# Reading a nanobody interface on an HTH HARE-type domain

The surface this nanobody covers is made of short strands and their neighbouring loops, with tryptophan, proline and exposed backbone on offer. It belongs to an HTH HARE-type domain-containing protein from Rhodothermales.

Target sequence: MTRYTSLTDRAVRAAAVLDAERTGTTTTLDVKRELRDRGYWATQGDVSRRLARIASGEGWPWWGMGRFRLYGVPARGQRGPAVASRAALVN

Starting nanobody: EVQLVESGGGLVQAGESLRLSCAASGSISSYYLLGWYRQPPGKQREGVAAISNSGATHYAESVKGRFAISKANAKNTVYLQMNSLRPEDTAVYYCKVSSIGRKYWGQGTQVTVSS

Folding the sequences together gives this model.
Amino acid sequence: MTRYTSLTDRAVRAAAVLDAERTGTTTTLDVKRELRDRGYWATQGDVSRRLARIASGEGWPWWGMGRFRLYGVPARGQRGPAVASRAALVN
Amino acid sequence: EVQLVESGGGLVQAGESLRLSCAASGSISSYYLLGWYRQPPGKQREGVAAISNSGATHYAESVKGRFAISKANAKNTVYLQMNSLRPEDTAVYYCKVSSIGRKYWGQGTQVTVSS
């Protein structure tokens, strides 16, 4: 039986930033895949909740695309002035 | 602040095509997500297609393979090519652009697809 690492917000954020490095965007599905490839115990529900929390706190724009969310991931150090980012300001 | 003006909507028959344009009053090169939402009659607004600053494209499952999003940074314009239209595609289509902590919407253009 393979051992898996417990999921954290830090790991989810790192996976999102890594996946978005080339295009500036990522999705819930791509982040889940990246985490599983790195040995994390990642369910879609847990990844979704953690990404939503991170995006809300850091001002990442996101669009609901039906079965997944699309996130725009700002380059390092490009967070908005509103730390608690309201959905109306981001979306 | 940027203003977005959509054009290209109208009434068409099922199976036909339309091309929507969204002209921005300023540079679009700084936005992380650009694209289109739609609001069908009696329903909530939903994402249809998005293009990133780098040109990566994303689509809702219901339109994948039929719609194509593009942009021309030099013209500050985002496009949506809509092929094989279905009555279910009937909606007001809105252009949207998003960055960190900022978003802008167009006024919307009506697309009606009759059987």

Every structure and binding effect here is computed, not measured. Numbering runs sequentially along each chain, with no antibody scheme. All substitutions are in the binder, and each mutant is made from and compared with the current lead, initially the starting nanobody.

## CDR1 and CDR3 over the target's strands

What is the expected effect of L33->S/S98->Y on binding?

Prediction: Expected to diminish it greatly. Binder L33, in CDR1, lies against target P61, W62, W63, L70 and G72, while S98, in CDR3, touches P61 and hydrogen-bonds to W63. The mutant has no reliable modelled pose. Lost hydrophobic contact at 33, crowding at 98, or both could be responsible.

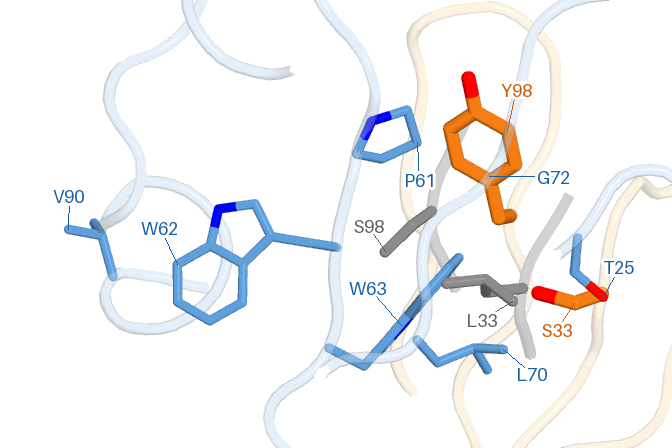
L33->S/S98->Y near target P61, W63 and L70, with old side chains gray, new ones orange and target residues blue. Each close-up shows one of several predicted models, with close polar atoms joined by dashes; the text goes by what most predictions agree on, which may be fewer bonds.

We need a binder at least as good as the current lead. Does L33->T alone clear that bar?

Prediction: No, it falls far short. Again no dependable pose emerges. Threonine is shorter and more polar than leucine, and probably cannot cover this hydrophobic patch.

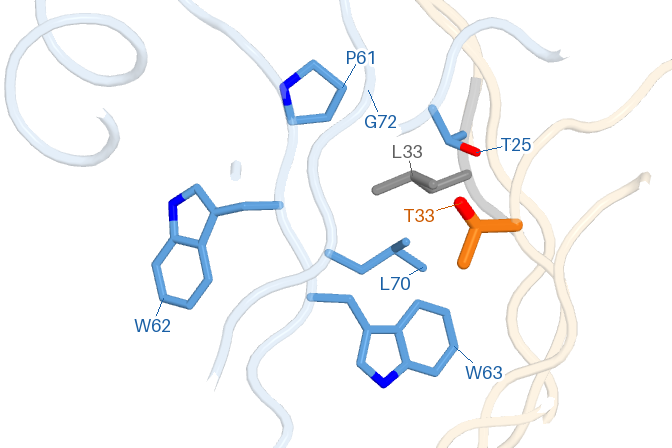
L33->T with target P61, W62, W63 and L70.

Verdict on K96->M/I100->Q, both in CDR3?

Prediction: Detrimental. Methionine rests on target W63 as lysine does. Isoleucine at 100 contacts target P74 and G80, whereas glutamine only grazes G59, R79 and G80. Binder Y37 gains a hydrogen bond to the G64 backbone, but S98 loses its bond to W63. Poorer packing at 100 is a plausible cause, though neither substitution is isolated.

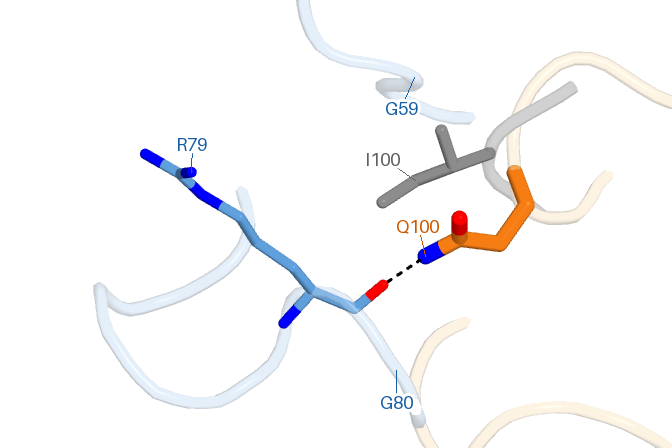
I100->Q near target G59, R79 and G80, with the old binder laid onto the new pose.

What's the binding verdict on I100->H?

Prediction: Indifferent, with no real change expected. Histidine gives up target P74 but lies along R79 and G80, hydrogen-bonding to the G80 backbone. Binder W36, Y37 and A49 gain backbone-involving hydrogen bonds to target W63 and G64, while S98 loses its bond. Gains and losses seem to cancel, and the lead keeps isoleucine.

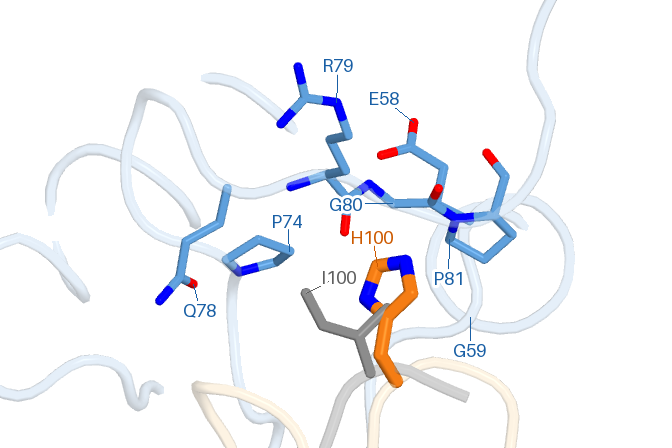
I100->H with target P74, R79 and G80.

Does the S98->A mutant hold on to the target more tightly?

Prediction: Seemingly yes. Alanine drops serine's hydrogen bond to target W63 and only brushes P61, while binder W36 and A49 bond to W63, and Y37 to G64. A small nonpolar group may suit this spot better than a hydroxyl. The same bonds appear with I100->H, however, so they cannot alone explain the gain. This mutant becomes the current lead.

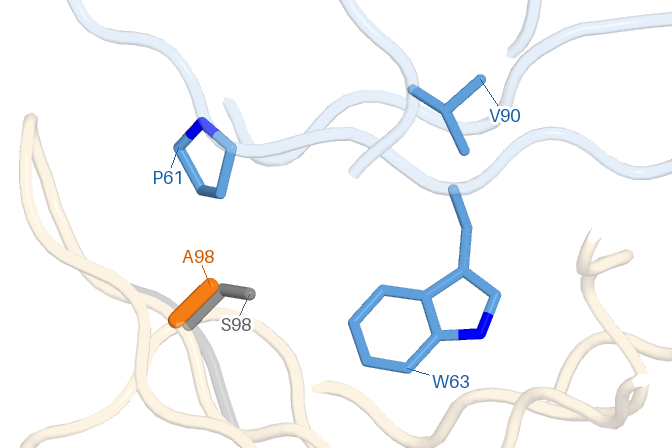
S98->A beside target P61 and W63.

## CDR1, CDR2 and the neighbourhood of target W63

How should we expect A50->T, in CDR2, to affect binding?

Prediction: Expected to diminish it. Both side chains sit against target W63, so the contacts offer no clear explanation. A branched, polar residue may fit beside the ring less comfortably than a methyl group.

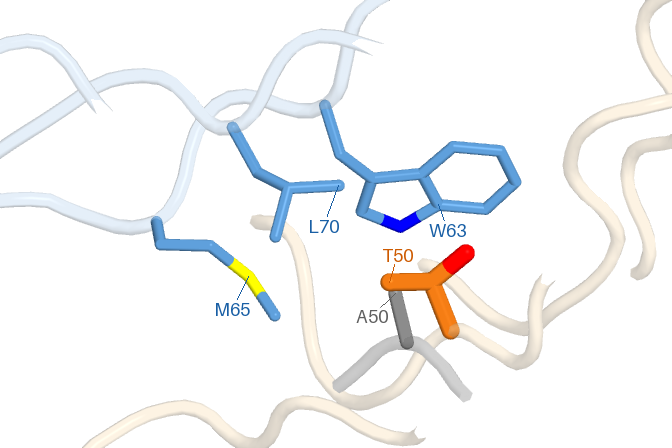
A50->T with target W63, M65 and L70.

Does Y32->M/G35->V, in CDR1, at least match the current lead?

Prediction: No, it falls short. Methionine keeps tyrosine's contacts with target P61, V73 and P74 and adds G72. Valine presses on W63, which glycine scarcely reaches. Yet binder L33 loses W63 and G72, and W36 loses its backbone bond to W63. The new contacts may come at the expense of better ones.

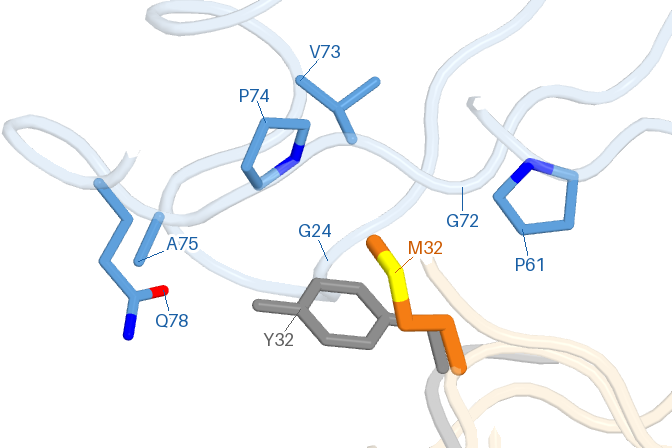
Y32->M with target P61, G72, V73 and P74.

Verdict on Y32->H/L33->W?

Prediction: Strongly detrimental. Histidine leaves target P61, V73 and P74 and merely skims T23 through T25. Tryptophan retains most of leucine's partners and reaches T25 and Y71. Hydrogen bonds from binder W36 and A49 to target W63, and from S54 to T23, disappear. The large ring may wedge the surfaces apart, though histidine could share the blame.

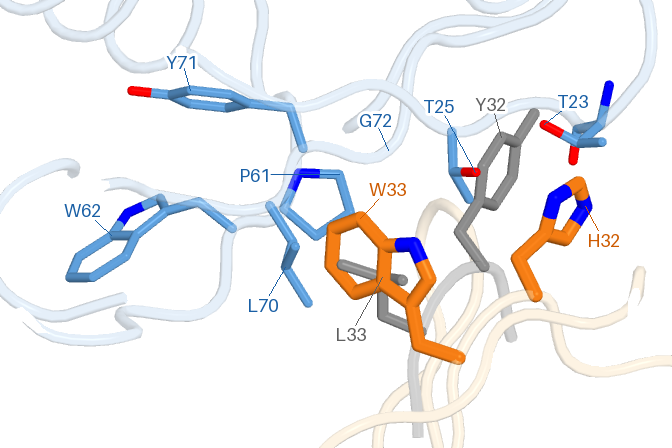
Y32->H/L33->W with target T23, T25, P61, W62 and L70.

What's the binding verdict on Y31->L/K103->N, in CDR1 and CDR3?

Prediction: Favorable, with stronger binding expected. Tyrosine 31 has no stable target contact, whereas leucine settles onto P61, G72, V73 and P74. Position 103 hardly meets target N91 with either side chain. Binder S30 gains a hydrogen bond to Q78 and A98 closes on P61 and W63, although Y32 releases V73 and L33 releases G72. Leucine's hydrophobic fit is the likelier cause, but it is not tested alone. Both substitutions enter the current lead.

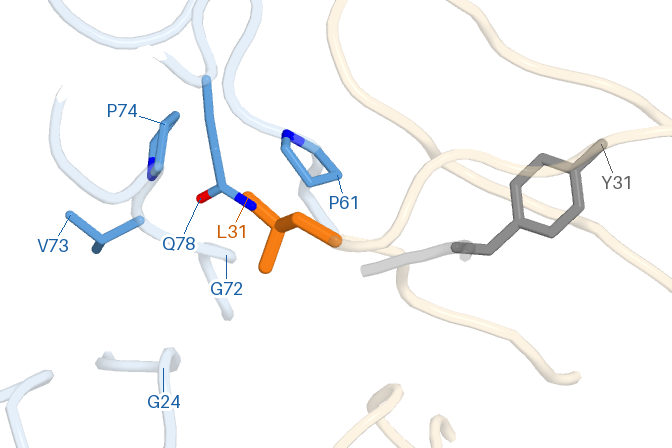
Y31->L near target P61, G72, V73 and P74, with the old binder laid onto the new pose.

Does G35->L tighten the hold on the target?

Prediction: Seemingly not; its grip loosens sharply. Glycine just reaches target W63, but leucine finds no lasting contact. The pose shifts, costing binder S30 its bond to Q78 and L31 its contacts with P61 and G72. Together with the valine mutant, this suggests little room for a side chain at 35.

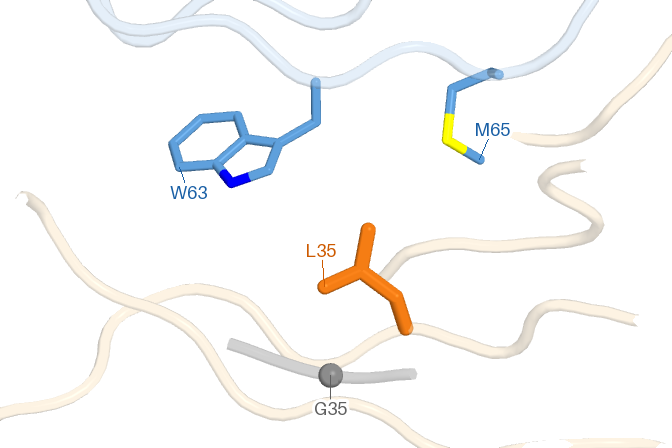
G35->L near target W63 and M65.

What effect should L33->N/L34->P have on binding?

Prediction: Expected to diminish it greatly. In the lead, binder L33 covers target P61, W62, W63 and L70, and L34 only grazes W63. The mutant cannot be placed with confidence. Asparagine puts a polar amide on the hydrophobic patch, and proline may distort the binder's backbone; either could suffice.

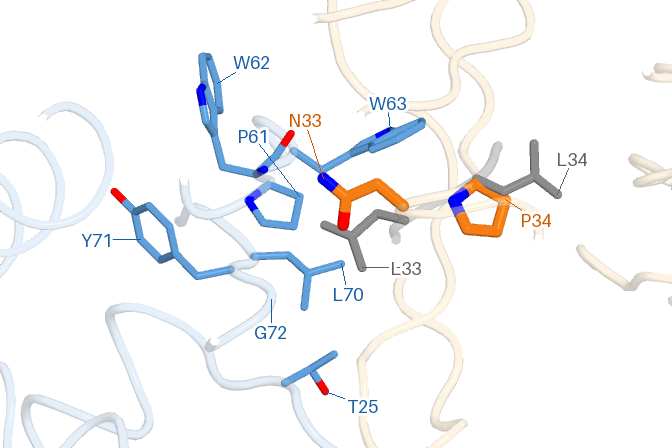
L33->N/L34->P near target P61, W62, W63 and L70, with the mutant laid onto the earlier design's pose.

Does L34->F/A50->Y meet the standard of the current lead?

Prediction: No, it falls far short. Phenylalanine, like leucine, hardly touches target W63. Tyrosine keeps alanine's W63 contact and adds L70, and binder H58 gains F68. But binder W36 and A49 lose their backbone bonds to W63, and S54 its bond to T23. Bulk at 50 would fit the threonine result, although phenylalanine may also disturb the fold.

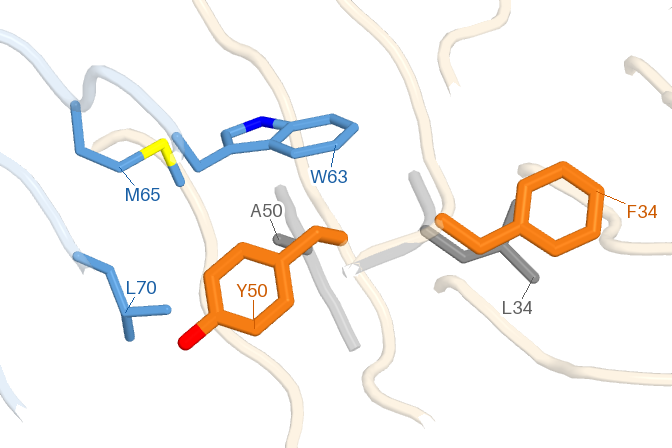
L34->F/A50->Y with target W63, M65 and L70.

## The target's loops and the binder residues facing them

Verdict on L34->I/S99->V?

Prediction: Beneficial. Position 34 stays at the margin of target W63. In CDR3, serine 99 only skims G59 and P61, while valine rests on P81, a natural nonpolar partner. Binder S54 gains packing against T23, though L31 loses V73 and A98 loses W63. Valine offers the more visible explanation, but isoleucine could help indirectly. The current lead takes both.

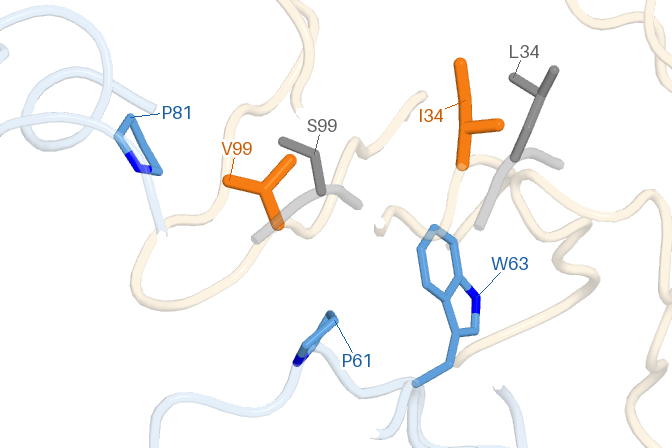
L34->I/S99->V with target P61, W63 and P81.

What's the binding verdict on L31->W/I100->F?

Prediction: Unfavorable, with weaker binding expected. Tryptophan keeps target P61 and G72 but loses P74. Phenylalanine keeps P74 and G80 and trades Q78 and R79 for P61. Binder S30 loses its bond to Q78, and V99 leaves P81. One or both rings may push this target loop out of reach.

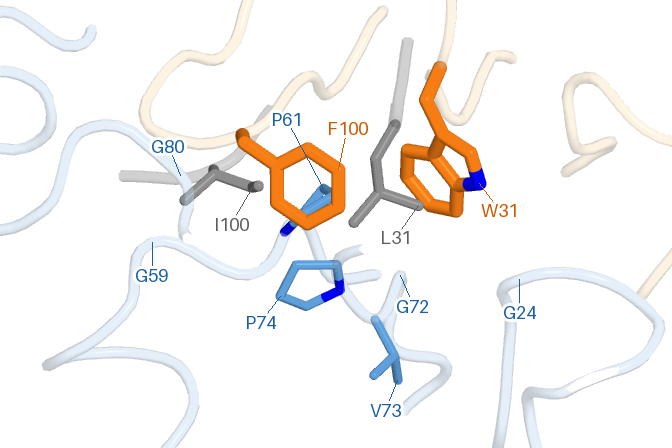
L31->W/I100->F with target P61, G72, P74 and G80.

Does the L33->F mutant grip more tightly?

Prediction: Seemingly not; its grip loosens. Phenylalanine keeps all of leucine's partners and adds target T25, Y71 and G72. Binder Y32 now meets P61 and G72, but L31 loses them, and S30 loses its bond to Q78. The ring apparently rearranges CDR1, so a side chain can touch more while the whole interface fares worse.

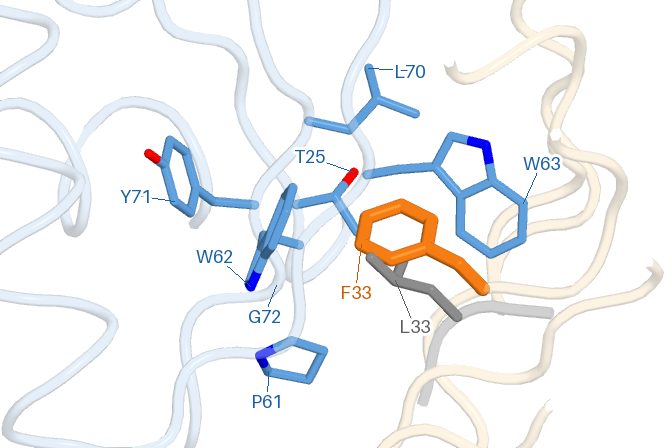
L33->F with target T25, P61, W63, L70 and Y71.

What is the expected effect of Y104->F, in CDR3?

Prediction: Expected to have essentially no effect. Tyrosine makes only glancing contact with target P81, and phenylalanine has no persistent partner. The hydroxyl seems to contribute little, and the lead keeps tyrosine.

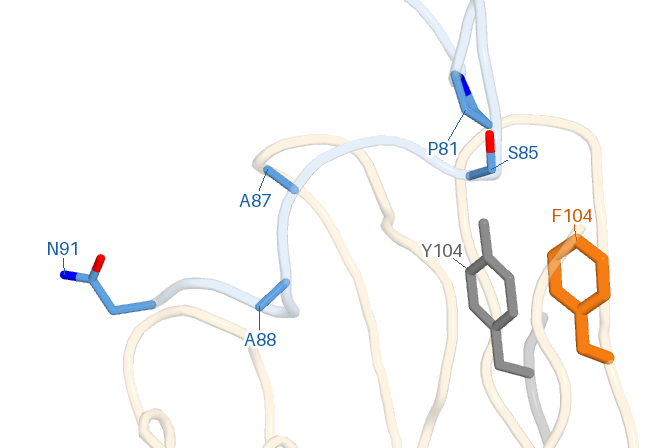
Y104->F near target P81, A88 and N91.

## The whole interface

The best design carries Y31->L/L34->I/S98->A/S99->V/K103->N. It has a confidently modelled interface and is predicted to bind far better than the starting nanobody.

Final sequence: EVQLVESGGGLVQAGESLRLSCAASGSISSLYLIGWYRQPPGKQREGVAAISNSGATHYAESVKGRFAISKANAKNTVYLQMNSLRPEDTAVYYCKVAVIGRNYWGQGTQVTVSS

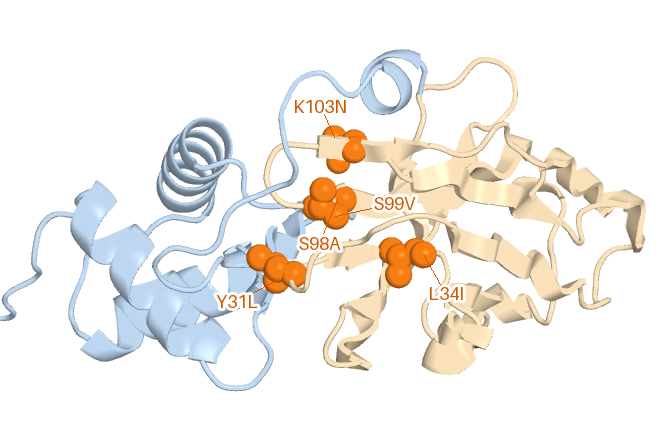
The final complex, with the target pale blue, the binder pale orange and side chains that differ from the start as orange spheres.

So what does this target want? The predictions favor a medium-sized hydrophobic residue on its P61, W62, W63 and L70 patch. Leucine at binder position 33 fares best: every mutant with a small polar residue there loses a reliable pose, and those with rings also fall behind.

Around it, they favor small residues, G35, A50 and A98, which probably let the framework approach closely. There, binder W36, Y37, G47 and A49 hydrogen-bond to target W63 and G64. Binder K96 also lies against W63 and bonds to the W62 backbone.

Toward the loops, they favor aliphatic side chains: L31 against target P61, G72 and P74, V99 against P81, and I100 against P74 and Q78 through G80. The evidence for L31 and V99 comes from paired substitutions, and histidine at 100 does about as well as isoleucine where tested. At the edges, binder S30 and S54 hydrogen-bond to target Q78 and T23.

The predictions argue against polar residues at 33, added bulk at 35 or 50, and large rings that gain contacts by displacing their neighbours.